An aspartate just past the end of a helix sat amid the site where this antibody Fv was docked on its target, a HepT-like ribonuclease domain-containing protein from Dermacoccus barathri. All structures and outcomes here are model predictions, and none has been checked by experiment.

Target: MSPTGRTPAENVEEARYHVQFVVTYLDEPATQVATNAIAMRLSAALEAISALPVEMRDRVCMGEWMEMWGMRKRIAHGYALTDGRLLRTTAERDVPTLLTRLAAELT

Starting Fv: VH: QVQLVQSGAEVKKPGASVKVSCKASGYTFNVESMHWVRQAPGQGLEWMGWISFLDGKTNFAQIFQGRVTLTRDTSISTAYMDLNRLKSDDTAVYYCARRPEPSPDSSLYRKYVWGAGTTVTVSS VL: DIQMTQSPSSLSASVGDRVTITCQASQDIEGYLNWYQQQPGKAPKLLIYDADTLQTGVPSRFSGSGSGTDFTFTISSLQPEDIGTYYCQQRYESFTFGGGTKLEIK

In silico complex, binder last:
Amino acid sequence: MSPTGRTPAENVEEARYHVQFVVTYLDEPATQVATNAIAMRLSAALEAISALPVEMRDRVCMGEWMEMWGMRKRIAHGYALTDGRLLRTTAERDVPTLLTRLAAELT
Amino acid sequence: QVQLVQSGAEVKKPGASVKVSCKASGYTFNVESMHWVRQAPGQGLEWMGWISFLDGKTNFAQIFQGRVTLTRDTSISTAYMDLNRLKSDDTAVYYCARRPEPSPDSSLYRKYVWGAGTTVTVSS
Amino acid sequence: DIQMTQSPSSLSASVGDRVTITCQASQDIEGYLNWYQQQPGKAPKLLIYDADTLQTGVPSRFSGSGSGTDFTFTISSLQPEDIGTYYCQQRYESFTFGGGTKLEIK
Repeated sequence: MSPTGRTPAENVEEARYHVQFVVTYLDEPATQVATNAIAMRLSAALEAISALPVEMRDRVCMGEWMEMWGMRKRIAHGYALTDGRLLRTTAERDVPTLLTRLAAELT
Repeated sequence: QVQLVQSGAEVKKPGASVKVSCKASGYTFNVESMHWVRQAPGQGLEWMGWISFLDGKTNFAQIFQGRVTLTRDTSISTAYMDLNRLKSDDTAVYYCARRPEPSPDSSLYRKYVWGAGTTVTVSS
Repeated sequence: DIQMTQSPSSLSASVGDRVTITCQASQDIEGYLNWYQQQPGKAPKLLIYDADTLQTGVPSRFSGSGSGTDFTFTISSLQPEDIGTYYCQQRYESFTFGGGTKLEIK
């Protein structure tokens, strides 16, 4: 049982829900408002992913879970990621593929 | 493969309106936005606006605010651009553009897929 | 909207020449500036992403640099297939294009 009381499938769907907004926001102008929205959504998605069984989590993250969780911690600590360039570069690189992998787990 | 198919050429008189469609095919997800860009004969590219397929959110270039309407129908993966109160200087090729299907190579995702363009001619 | 001033508006150069195009933004856009190539009758093609990142599949003779308000695009050794019009585009506040630079081969 995950810390939230959700099943693995429910946590995957929660993560997918948030990640889809990140993909949309990456298409918006790179304003501070959009960057903050990306940070919020990505943090929520990574929290849901953290509650998955280890094998499923590693499959979704392609073995890079510890790096992704490190990003969530940096978001929580604020300052460097509120200026947003590193966050956006990382999200553009990784998040569209993460969406695909989360969707695959639901089928 | 992912592609964007636009509606055919239009000839309009000043004061009329035009509706250009852009059908997206080959996409698994309805999360990418559709951008609209025009190019008048012999002129540069001019961004008009953008619509999210996910939630219908829109954003417009200031000069088009109040004249352009962007809509989408997710059931047929189609975006629409309506431009009203047409003037002769609205004569242009109108393009839709959208990101491709997500890929492990993130550099491919940076590229936009472009429609072939729709020529709109406004003449008296 | 942020205005983008692109220079020159046209230029003619020989194969092998170094070509330089500049773009100036009306306000600080950090590094959120792309470079596109448009060949006659074709859609624009992304060459440089966010000032200095070469897009995959684009030849290494193309490069970009700059930040803030002043940006430079360079072709180190011009080739015949590089004919076309080049645009900068900022993506910081909206998606404004520069006026374009028409490049012709002598």

Numbering runs sequentially along each chain. Binder residues are marked HC (heavy chain) or LC (light chain), and unmarked residues, such as that aspartate, D27, are the target's. Each variant was compared with the reference, the best design up to that point.

## Variant 1: HC 109

The first substitution was Y to W at position 109 in HC CDR-H3, where the tyrosine rested against P96. The variant scored above the starting design and became the reference. Tryptophan kept P96 and also reached V23 and L26, so its larger ring probably covered more of this hydrophobic patch.

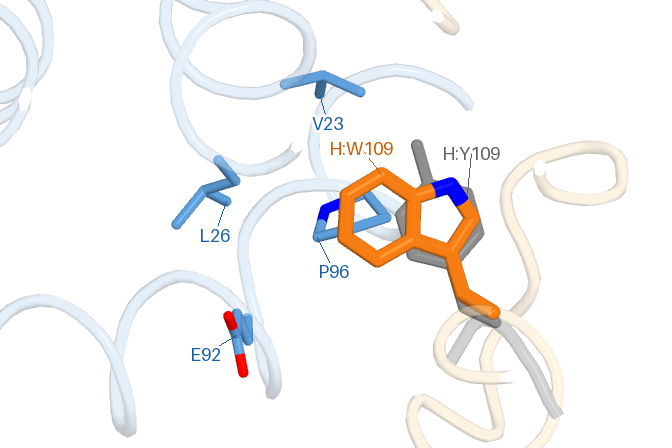
HC Y to W at position 109 near V23, L26, E92 and P96, with the old side chain gray, the new one orange and target residues blue. Here and below, any dashes link polar atoms that lie close in one sampled model; the description keeps to bonds found in a majority of the models.

## Variant 2: HC 52 and 103

This HC variant combined S to Y at position 52 (CDR-H2) with S to T at position 103 (CDR-H3). HC S52 only grazed T24, while HC S103 hydrogen-bonded to T97 through its backbone. The pair was far inferior by the score, and no reliable pose emerged. Tyrosine may have crowded the helix, but neither substitution was tried alone.

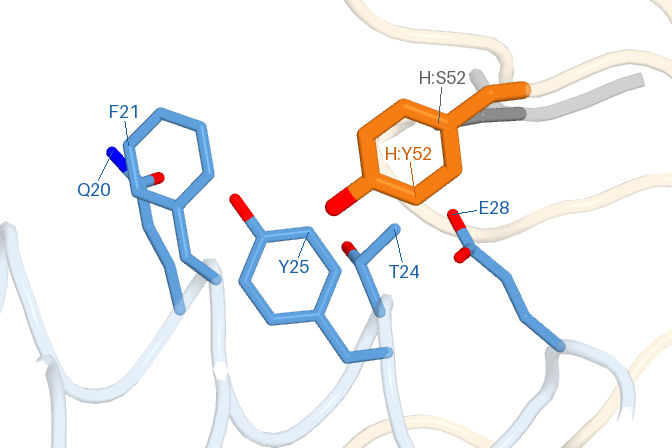
HC S to Y at position 52, overlaid on the earlier design's pose, with Q20, F21, T24, Y25 and E28.

## Variant 3: HC 99 and LC 32

R to K at position 99 in HC CDR-H3 came with Y to K at position 32 in LC CDR-L1. The arginine formed a salt bridge with D27, and the tyrosine lay against A30, R85 and R88. Together they were predicted to be harmful. HC K99 kept the bridge and LC K32 made one with E92, but the ring's packing vanished, as did hydrogen bonds from HC S103 and LC Y49. Those losses may have outweighed the new charge pair.

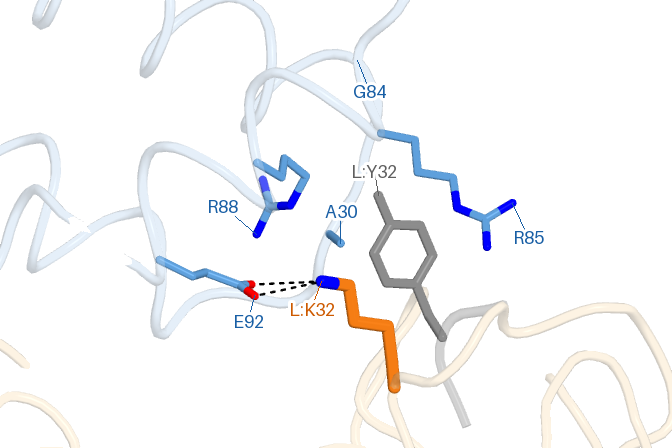
LC Y to K at position 32, with A30, R85, R88 and E92.

## Variant 4: HC 104

In HC CDR-H3, P to L at position 104 replaced a proline that hardly met T97. It scored far below the reference. Leucine packed against T100 and R101, while HC V31 lost L99. The contacts did not explain so large a drop, though removing proline may have loosened the loop in this background.

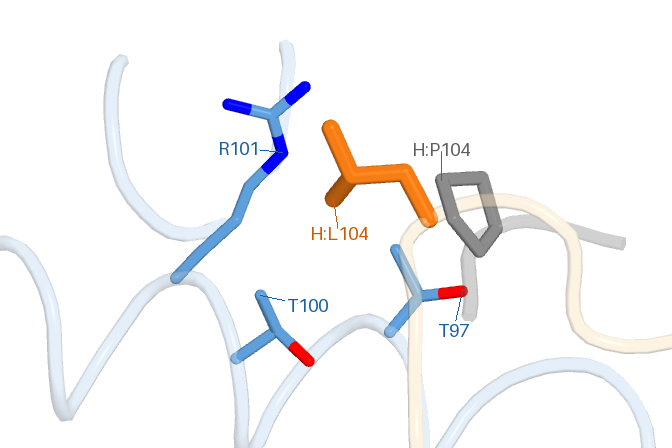
HC P to L at position 104, with T97, T100 and R101.

## Variant 5: HC 102

Nearby in the same HC loop, P to Y at position 102 removed a proline that sat on P96. The result was inferior by the score. Tyrosine retained P96 and hydrogen-bonded to T97, but HC V31 lost Q20, T24 and L99. The bulky ring may have gained its contacts by displacing CDR-H1.

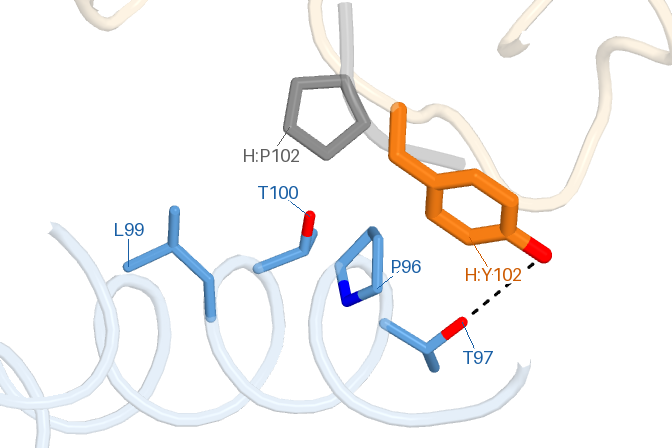
HC P to Y at position 102, with P96, T97, L99 and T100.

## Variant 6: LC 91

R to L at position 91 in LC CDR-L3 altered a residue that formed a salt bridge with E92, lay near the like-charged R88 and shared a backbone hydrogen bond with A30. The substitution was predicted to be very harmful. No dependable pose was found, suggesting that a hydrophobic side chain could not replace the charge pairing with E92.

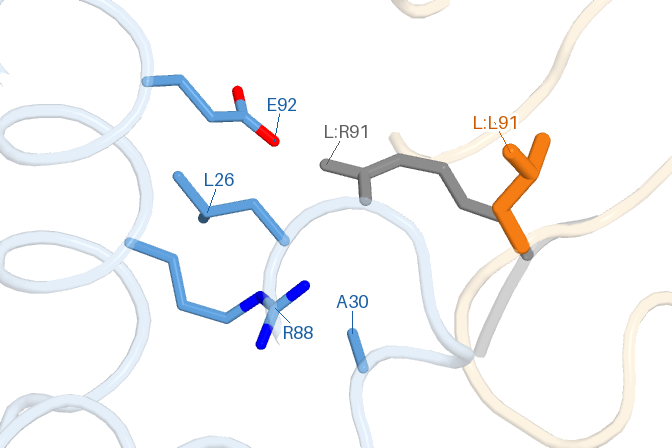
LC R to L at position 91, with L26, A30, R88 and E92.

## Variant 7: HC 32

E to G at position 32 in HC CDR-H1 removed a glutamate in marginal contact with D27. Superior by the score, this variant became the reference. The glycine backbone took over the hydrogen bond to T24 from HC V31. Since that was only an exchange, the benefit may have come from removing a negative charge near D27 or letting the loop relax.

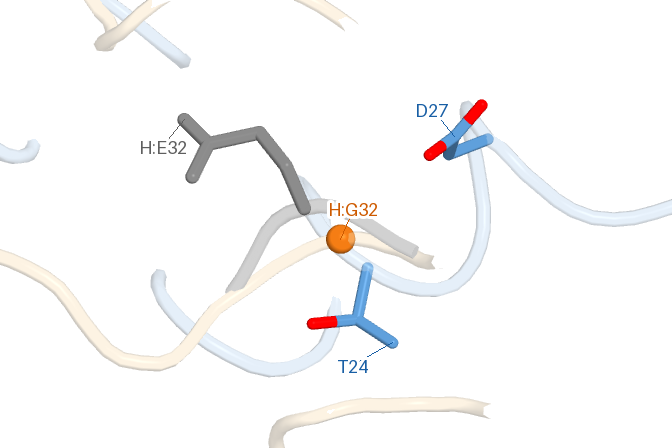
HC E to G at position 32, with T24 and D27.

## Variant 8: HC 33

Next door in HC, S to H at position 33 changed a serine whose backbone hydrogen-bonded to D27. The variant scored level with the reference and was not kept. Histidine preserved that bond, packed against T24, D27 and E28, and added hydrogen bonds to both acids. The cost of stripping water from these polar groups may have cancelled the gain.

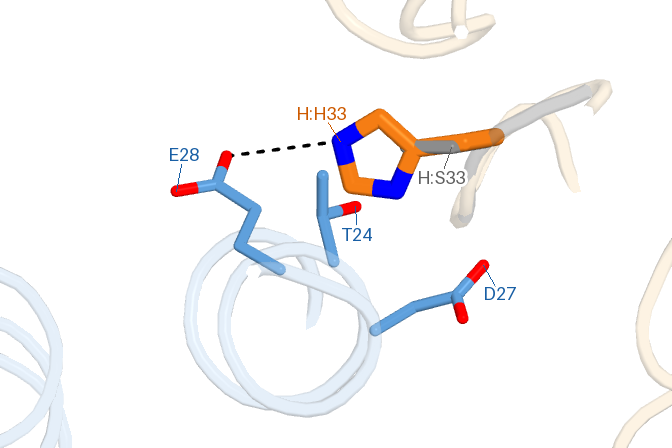
HC S to H at position 33, with T24, D27 and E28.

## Variant 9: LC 49

In the LC framework, Y to R at position 49 replaced a tyrosine that packed against E92 and hydrogen-bonded to it. This was predicted to be harmless, though no improvement, and tyrosine stayed. Arginine formed a salt bridge with E92 and a hydrogen bond to the L26 backbone, apparently an even trade for the ring's contacts.

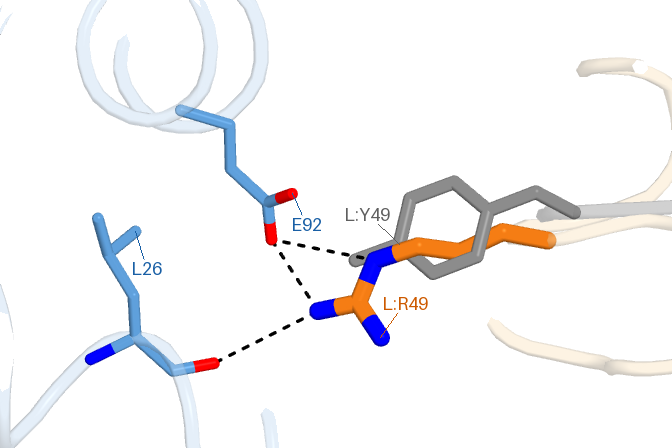
LC Y to R at position 49, with L26 and E92.

## Variant 10: HC 112

Y to H at position 112 in HC CDR-H3 involved another hydrogen-bond partner of D27. The score hardly moved, and the reference stood. Histidine made the same bond, so the two polar rings seemed interchangeable here.

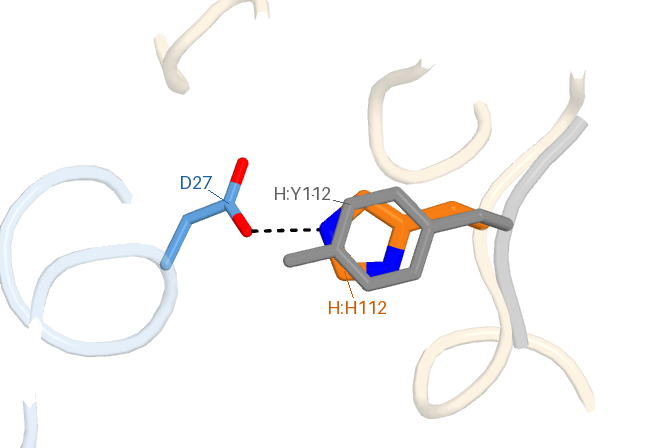
HC Y to H at position 112, with D27.

## Variant 11: HC 99 and 112

Two HC substitutions came together: R to Y at position 99 and Y to F at position 112. The arginine had bonded to the L26 backbone and formed a salt bridge with D27, which the tyrosine also hydrogen-bonded. The pair scored below the reference. HC Y99 merely packed against D27, and HC F112 made no lasting contact. Taking two polar partners from the aspartate at once was the likely cost.

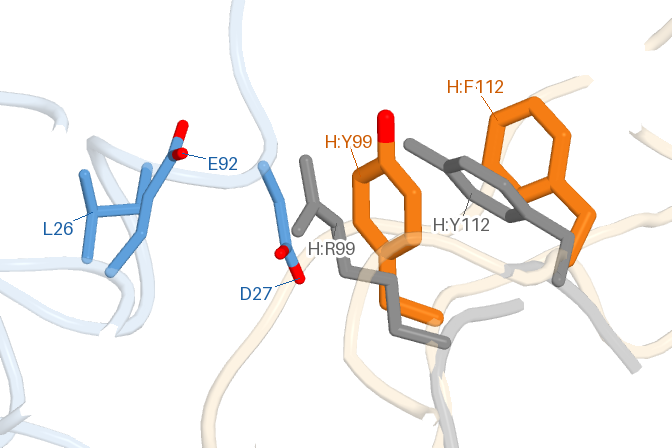
HC R to Y at position 99 and Y to F at position 112, with L26, D27 and E92.

## Variant 12: LC 91

R to D at position 91 reversed the charge of the LC residue lying between R88 and E92. It was far inferior by the score. The backbone bond to A30 survived, but the E92 salt bridge disappeared, LC Y49 lost E92 and HC W109 lost L26. Repulsion from E92 probably outweighed any attraction to R88.

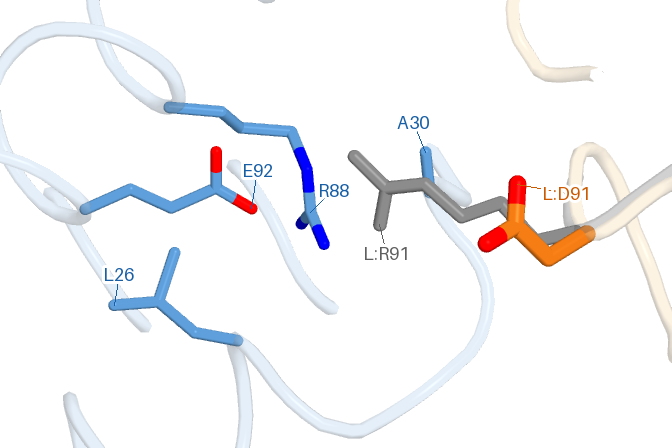
LC R to D at position 91, with L26, A30, R88 and E92.

## Variant 13: HC 33 and 104

This HC variant joined S to L at position 33 with P to L at position 104. The serine's backbone bonded to D27, and the proline just brushed T97. The combination scored above the reference and replaced it.

HC L33 kept the backbone bond and packed against D27 and E28, while HC L104 lay on T100 and R101. The HC S103 backbone gained a bond to T100 and HC W109 reached D27, although HC Y112 lost its bond there. HC L104 had fared very poorly in variant 4, so its effect seemed to depend on HC L33, HC G32 or both. Neither leucine could be credited alone.

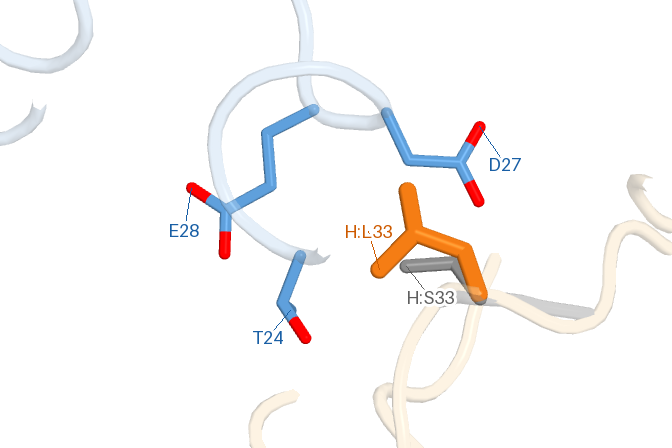
HC S to L at position 33, with T24, D27 and E28.

## Variant 14: LC 31

G to D at position 31 in LC CDR-L1 added a side chain where glycine scarcely touched R85. Predicted to be neither helpful nor harmful, it was not carried forward. Aspartate formed a salt bridge with R85, but HC W109 lost L26 and D27, which may have offset it.

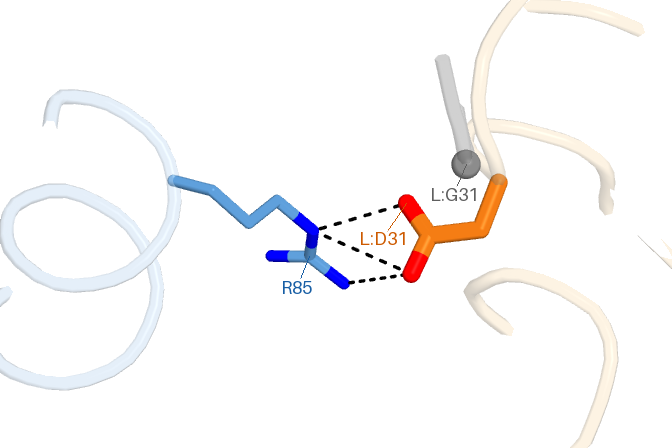
LC G to D at position 31, with R85.

## Variant 15: LC 91

R to Q at position 91 put a neutral, polar side chain in place of the LC arginine paired with E92. It scored below the reference. The A30 backbone bond remained, but the salt bridge was gone and HC W109 lost L26 and D27. The drop was smaller than with leucine or aspartate, yet all three pointed to a need for positive charge here.

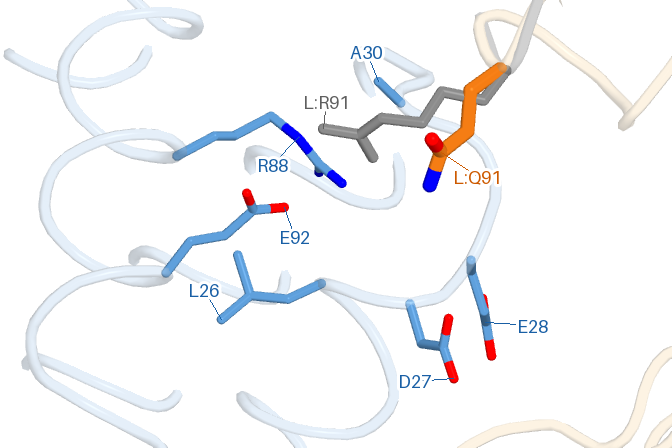
LC R to Q at position 91, with L26, A30, R88 and E92.

## The resulting design

The best design was variant 13, which carried HC G32, HC L33, HC L104 and HC W109. It scored far above the start and had a confidently predicted interface.

Final Fv: VH: QVQLVQSGAEVKKPGASVKVSCKASGYTFNVGLMHWVRQAPGQGLEWMGWISFLDGKTNFAQIFQGRVTLTRDTSISTAYMDLNRLKSDDTAVYYCARRPEPSLDSSLWRKYVWGAGTTVTVSS VL: DIQMTQSPSSLSASVGDRVTITCQASQDIEGYLNWYQQQPGKAPKLLIYDADTLQTGVPSRFSGSGSGTDFTFTISSLQPEDIGTYYCQQRYESFTFGGGTKLEIK

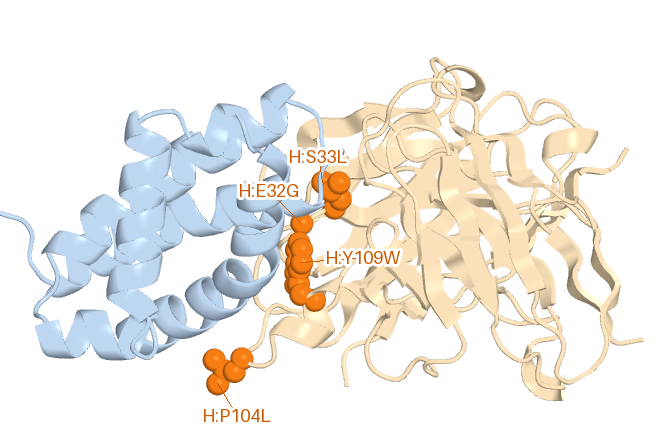
The whole final complex, with the target pale blue, the binder pale orange and side chains that differ from the start as orange spheres.

The predictions favored a large aromatic at HC 109 over V23, L26 and P96, and arginine at LC 91 facing E92. Around D27, they favored glycine over glutamate at HC 32 and keeping the salt bridge from HC R99, while the hydrogen bond from HC 112 appeared dispensable. Leucines at HC 33 and HC 104 were favored as a pair in the HC G32 background. HC F29, HC V31 and HC L54 supplied hydrophobic packing against the helices, and HC K57 paired with E28, though these were never varied.

The predictions argued against leucine, aspartate or glutamine at LC 91, tyrosine at HC 102, and leucine at HC 104 without its accompanying substitutions. More tentatively, since each was tried only in a pair, they disfavored bulk at HC 52 and losing the ring at LC 32. New salt bridges or hydrogen bonds at LC 31, LC 49 and HC 33 brought no predicted gain.